Mutations in a nanobody against the TnpB accessory protein

The target was the IS66 family insertion sequence element accessory protein TnpB, from Sphingobacteriaceae.

Target sequence: MSLLSLPAHVHYYLYAGHADMRRTFEGLCDLVRNEMQADPLDHQVYIFINRRGTQVKLLLWEGDGFSIYHKRLEAGTFERPAATGNGQQVIISRTSLQLILQGVRLQSVSYRKRYERKPSS

Starting nanobody, numbered sequentially along the chain: QVQLVESGGGLVQAGGSLRLSCTASGYTVSDYNSAWYRQAPGKERELVAAIFTTGNTNYADSVKGRFTISRDNTKNTVSLQMDSLKPEDTAVYYCNARGPDDSIDSVNNFWGQGTQVTVSS

This is the structural model for those sequences.
């Protein structure tokens, strides 16, 4: 999966635990249902990182089937954002996921000003 | 203000039935993933059953075929029908609601106070 294929209007949920990368479609769906308390058919992106931080899988229901993006690093590790709040999952932004996949440290970047439509109160 | 109020717990003989109810206020139950958890003394809290915004359900293996989770959007309630109860089902049962967006300034993970279910042999 390239950066251009990441959907823009969905949530990205990182599983807070360590996932065994031998898990395939059914195994990852089991983690979503049983440990993340979410439905893998809800069109959100679910992200799994192994214990060593060397592999990542993204799981997405596309309406007619599941897609899995699997990346294994030949050196180095994926950054794992802190698992706080919910304890079972971490919400991350699409931009943060892109940075993690490319090996950019999240704390080393900052945003320049952009227009923001203010939410209705 | 979000509130979850549980009812229906009590003492029942093995083989009997109970129906737990969770009445939600301050949010619409169909917009949240709902679940029942339980915690027996000296044990960790465990998932019992979930009903997702999609309408799909998930059950712990230990209760499949005996317990049924349901949602009533008119009454804004989530219920757990517990049949063929066993002494091992004895626990405090908690209603949980989890929203799709966990922001820093909003709490989208809500718990009830718990209701005791005791199954005598």

All structures and binding outcomes below were computed, and none was measured in the laboratory.

1. The mutation D105N replaced an acidic residue in the nanobody's CDR3 that had no lasting contact with the target. Predicted affinity was higher than for the starting design, and this mutant became the baseline. N105 formed a backbone-to-backbone hydrogen bond with I91, in a strand of the target. Because that bond did not involve the side chain, the effect was probably indirect: removing the charge may have let the loop settle closer to a hydrophobic residue.

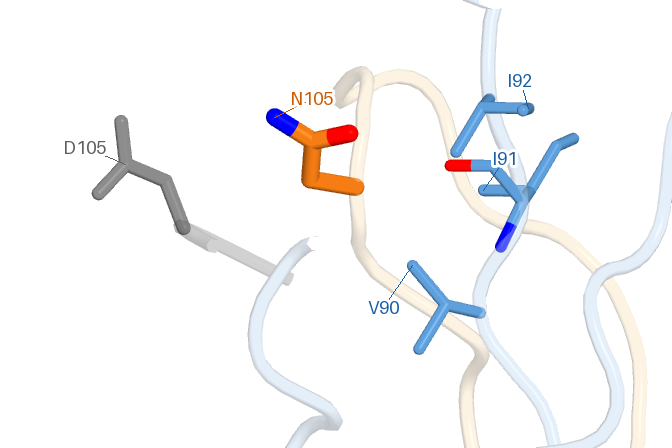
D105N near target V90, I91 and I92, with the old side chain in gray, the new one in orange and target residues in blue. Dashes in these pictures mark polar contacts in a single prediction; a bond that most other predictions lack is treated as absent in the text.

2. N56R altered a CDR2 asparagine that hydrogen-bonded to and rested against D39, in a target loop. The mutant ranked far worse than the baseline and was discarded. No reliable binding arrangement emerged, so no new contacts could be assigned. Although arginine complements aspartate in charge, it was probably too long for a place where a short amide already reached its partner.

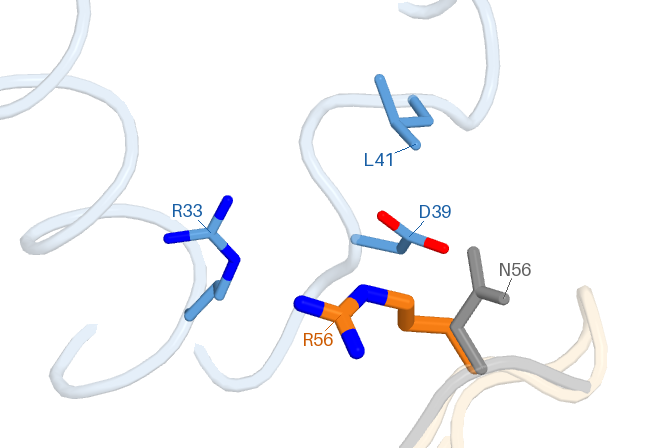
N56R with target R33, D39 and L41.

3. Nearby in CDR2, T54 hydrogen-bonded to target D39 and lay against both D39 and D42. With T54R, the modelled interface deteriorated sharply, and the baseline was retained. The mutant could not be placed on the target with confidence. This acidic patch seemed to suit a compact hydroxyl group at close range, and the prospect of a salt bridge evidently did not make up for losing it.

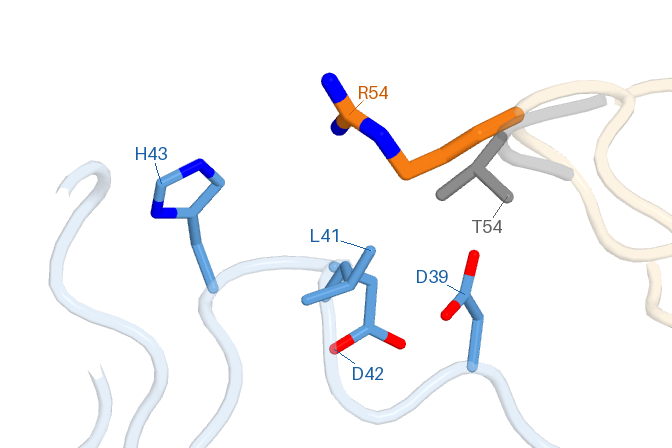
T54R beside target D39, L41, D42 and H43.

4. F52W+A97L enlarged two nanobody side chains. F52, in CDR2, lay across target Q37, A38 and D39, whereas A97, in CDR3, had no persistent contact. The pair was predicted to be very harmful and was not kept. The position of the nanobody became uncertain. Tryptophan may have crowded the target loop, or leucine may have disturbed the base of CDR3, but their effects could not be separated.

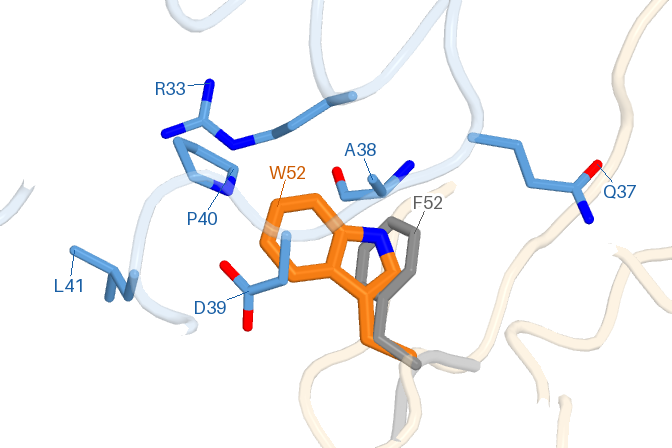
F52W with the target segment from Q37 to L41, and R33.

5. F52L+N105S changed the same ring over target Q37 to D39, together with the CDR3 residue whose backbone bonded to target I91. This mutant was expected to be a much weaker binder and was set aside. It gave no well-defined complex. Leucine preserves hydrophobicity but lacks a flat aromatic face, which could have mattered, although the serine might also have unsettled CDR3.

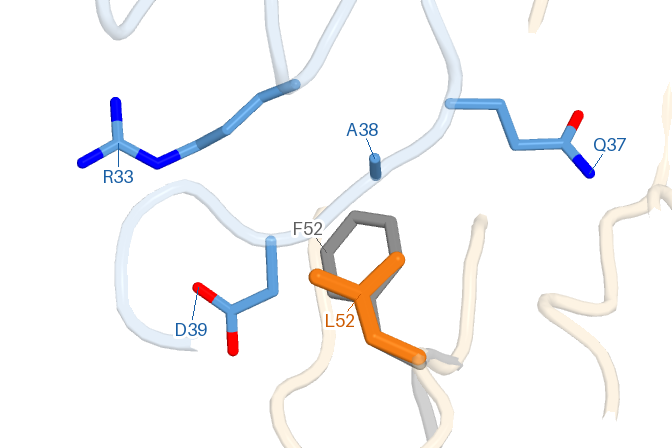
F52L near target R33, Q37, A38 and D39.

6. F52Y, made alone, added a hydroxyl to the ring that covered target Q37, A38 and D39. Predicted affinity was much lower, so phenylalanine stayed. Even this conservative mutation left the binding geometry unresolved. A likely explanation was that the ring fitted closely, with no room or hydrogen-bonding partner for a polar group at its tip.

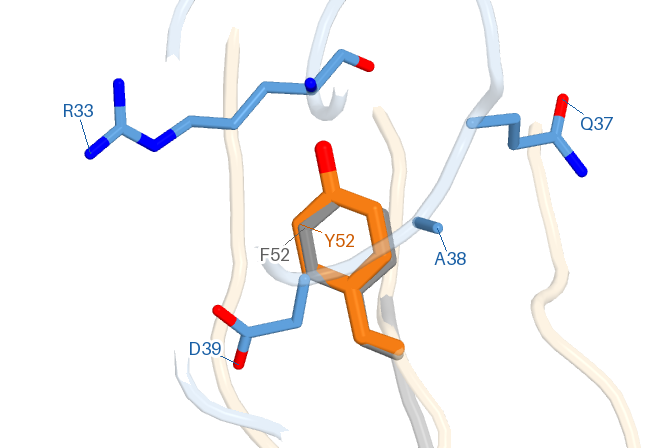
F52Y with target R33 and Q37 to D39.

7. N58Y replaced a CDR2 residue that met a target helix, leaning on R33 and hydrogen-bonding to N34. The modelled interface improved, and the mutation joined D105N in the baseline. Y58 kept the contact with R33 but gave up the bond to N34, and the nanobody shifted on the target. In its framework, Y37 gained a hydrogen bond to the backbone of target N34, and L47 came to rest on target R33 and N34. Meanwhile, F52 lost its contact with target Q37. An aromatic ring offers a broad surface to an arginine side chain, but the benefit may have come as much from the new framework contacts.

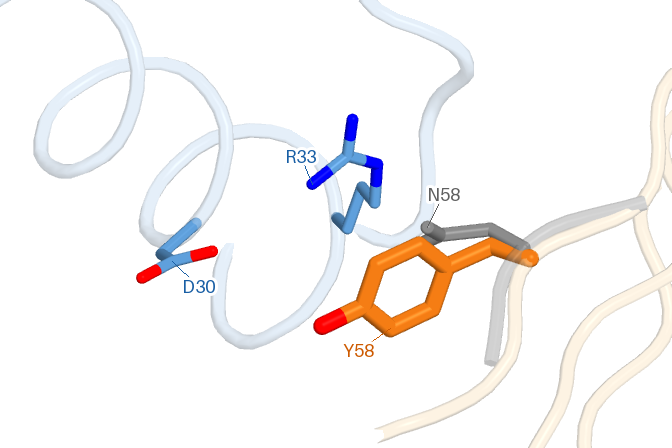
N58Y beside target D30 and R33.

8. P100N+S106E changed two CDR3 residues that had little contact with the target. P100 had no stable partner, and S106 only grazed target T84 and N86. The mutant ranked far better, and both mutations were carried forward. N100 hydrogen-bonded to H11 and Y13 on a target strand and also lay against Y13, while E106 hydrogen-bonded to and pressed against T84 in a target loop. Elsewhere in CDR3, R98 gained contact with target Y13, and D101 lost contact with target I91. Asparagine supplied polar groups that proline lacks, and glutamate reached farther than serine. Both plausibly helped anchor the loop, but neither was tested alone.

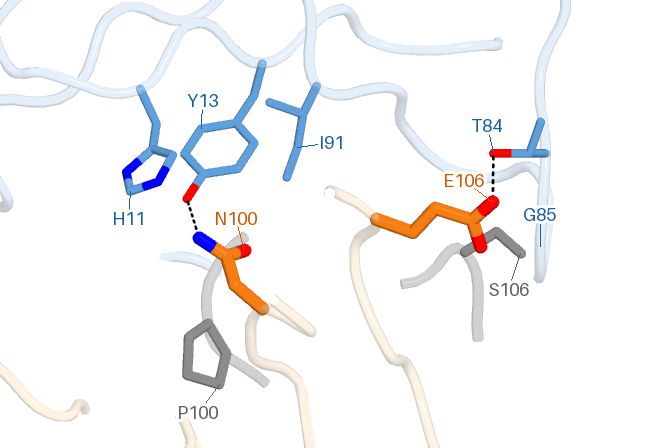
P100N+S106E with target H11, Y13, T84, G85 and I91.

9. N108L put a hydrophobic side chain at a CDR3 position with no regular target contact. It was predicted to be harmless but brought no clear gain, and the baseline kept N108. The leucine merely brushed target N86. The position appeared to be peripheral, offering little surface for a nonpolar group to bury.

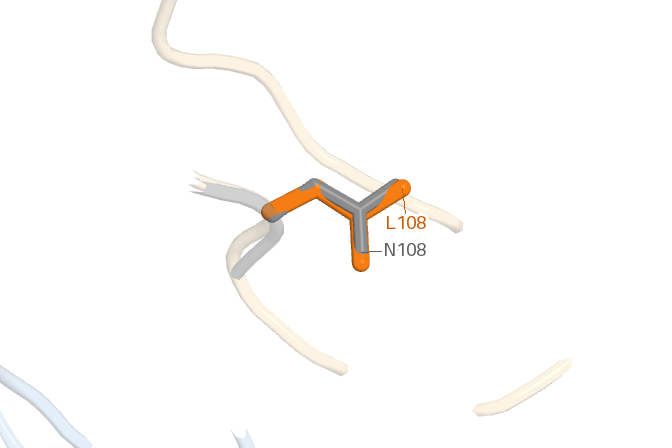
N108L, with no target residue close enough to be drawn.

10. F52E+E106Q affected the CDR2 ring, which now rested on target A38 and D39, and the CDR3 glutamate bonded to target T84. Predicted affinity fell steeply, and the mutant was dropped. No dependable model of the complex was obtained. Glutamate at position 52 would have removed the ring and placed a negative charge near target D39. That was a plausible cause, though a contribution from E106Q could not be excluded.

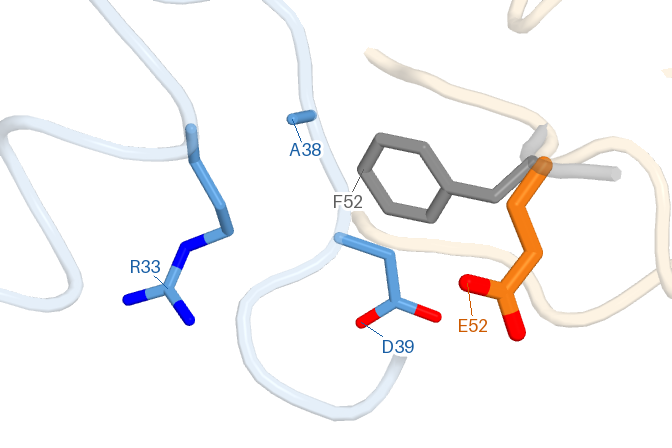
F52E near target R33, A38 and D39.

11. F110P replaced a residue at the end of CDR3 that made no sustained contact with the target. The mutant was expected to be a far weaker binder and was not adopted. Its placement on the target was uncertain, and lost contacts could not explain the result. Proline restricts the backbone and removes its amide hydrogen, so it may have distorted the loop, which also lost any support from the aromatic ring.

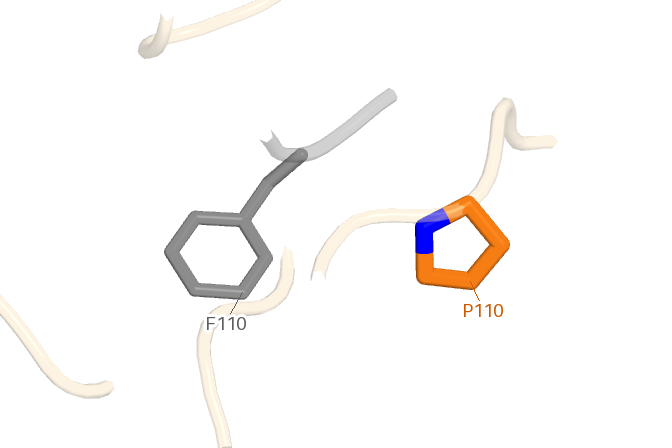
F110P, with no target residue within drawing range.

12. F52M+E106S exchanged the ring on target A38 and D39 for a flexible chain and returned the partner of target T84 to serine. The modelled interface deteriorated severely, leaving the baseline unchanged. No convincing bound arrangement was found. Methionine may have matched the loop less well than a rigid ring, and serine had earlier made only slight contact with T84. Either loss could have contributed.

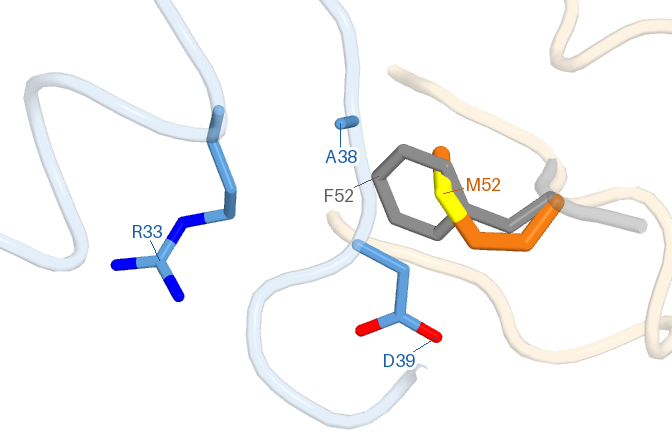
F52M with target R33, A38 and D39.

13. R98L altered a well-connected CDR3 residue. The arginine lay against target Y13 and Q37 and hydrogen-bonded to target Q89 and the backbone of M36. The mutation was predicted to be strongly harmful, and R98 was retained. The nanobody no longer had a clear position on the target. Leucine could offer nonpolar surface, but it lacked the reach and hydrogen-bond donors that probably let arginine bridge the target's helix and strands.

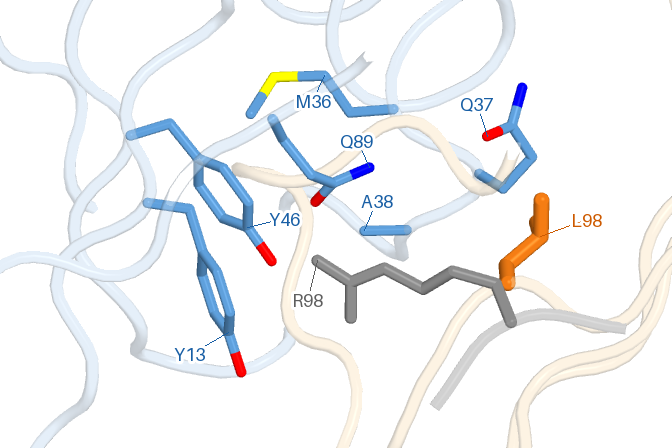
R98L among target Y13, M36, Q37, A38, Y46 and Q89.

14. F52Y+R98S combined a mutation over target A38 and D39 with another at the arginine that linked target Y13, M36, Q37 and Q89. The mutant ranked much worse and was discarded. Its complex was again poorly defined. Serine, though polar, was presumably too short to span the arginine's partners. However, F52Y alone had been very damaging in an earlier baseline, so this pair revealed little about R98S itself.

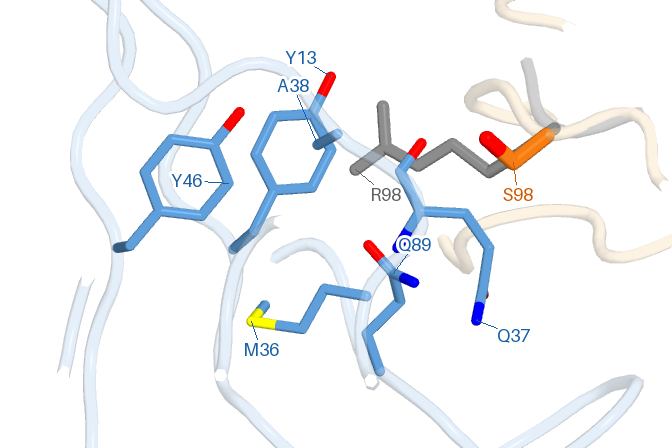
R98S with target Y13, M36 to A38, Y46 and Q89.

15. T54K+V107Y changed the CDR2 threonine that contacted target D39 and D42, and a CDR3 valine nestled against target Y13, Q89 and I91. Predicted affinity was far lower, and neither mutation was kept. The model gave no trustworthy binding orientation. Lysine, like arginine before it, may have been too long for position 54, while tyrosine may have overfilled the valine's space. The individual effects remained unknown.

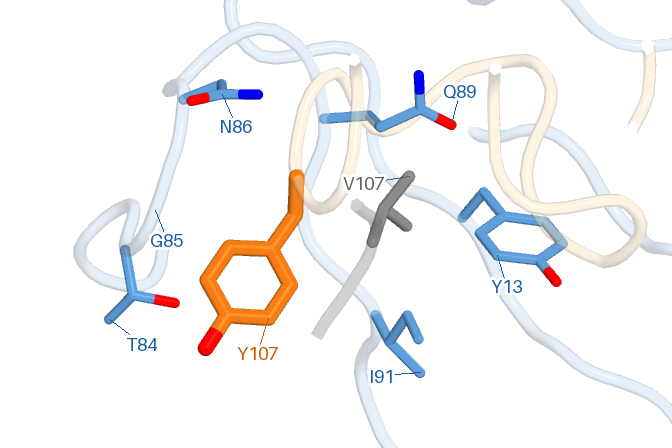
V107Y near target Y13, T84, N86, Q89 and I91.

16. N109G removed a CDR3 side chain at a position that hydrogen-bonded to target Q37. The mutant was expected to be a much weaker binder, and the baseline stood. G109 made only marginal contact with Q37, and the nanobody's R98 lost its contact with target Y13. The asparagine therefore seemed both to engage the target and to help organize CDR3, which glycine's flexibility may have loosened further.

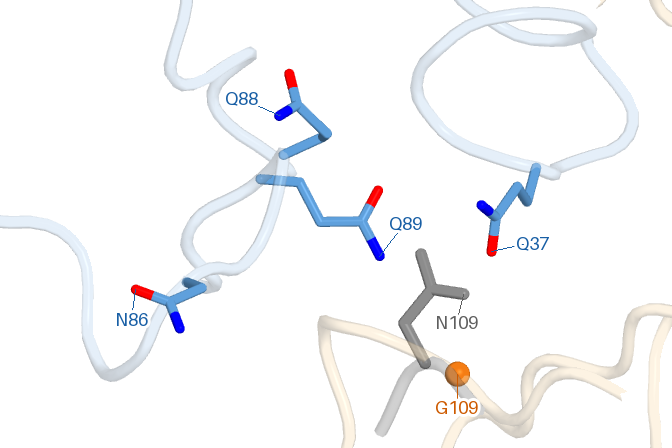
N109G with target Q37, N86, Q88 and Q89.

The best design overall was the eighth mutant, carrying N58Y+P100N+D105N+S106E. It ranked far better than the starting nanobody, and its interface was predicted with confidence.

Its sequence was: QVQLVESGGGLVQAGGSLRLSCTASGYTVSDYNSAWYRQAPGKERELVAAIFTTGNTYYADSVKGRFTISRDNTKNTVSLQMDSLKPEDTAVYYCNARGNDDSINEVNNFWGQGTQVTVSS

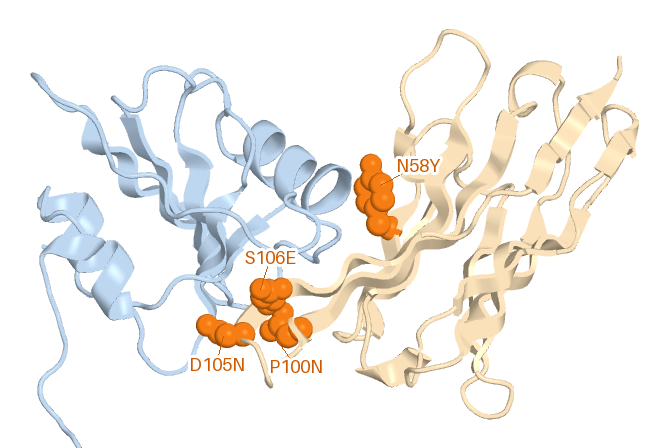
The whole final complex, with the target in pale blue, the nanobody in pale orange and side chains that differ from the start as orange spheres.

The predictions favored a binder that engaged both the target's stretch from R33 to D42 and its strand residues H11, Y13, Q89 and I91. On the first surface, they favored an unmodified phenyl ring at nanobody position 52, short polar side chains at 54 and 56 for target D39, and tyrosine at 58 against target R33. The framework's Y37 and L47 also met the target helix. Target Q37 was a hub for hydrogen bonds from the nanobody's N33, Y37 and N109.

In CDR3, the predictions favored a long hydrogen-bond donor, arginine, at 98 and a neutral amide at 105, which lay against target I91 in the final model. Asparagine at 100 and glutamate at 106 were favored as a pair, reaching target H11, Y13 and T84. A compact hydrophobic valine sat against the strands at 107, although it was never varied alone, and position 108 tolerated leucine without benefit.

The changes to avoid, on these predictions, were long basic side chains at 54 or 56 despite the acidic patch, leucine at 98, glycine at 109 and proline at 110. Every mutant that replaced F52 also ranked far worse, though only tyrosine was tested there in isolation.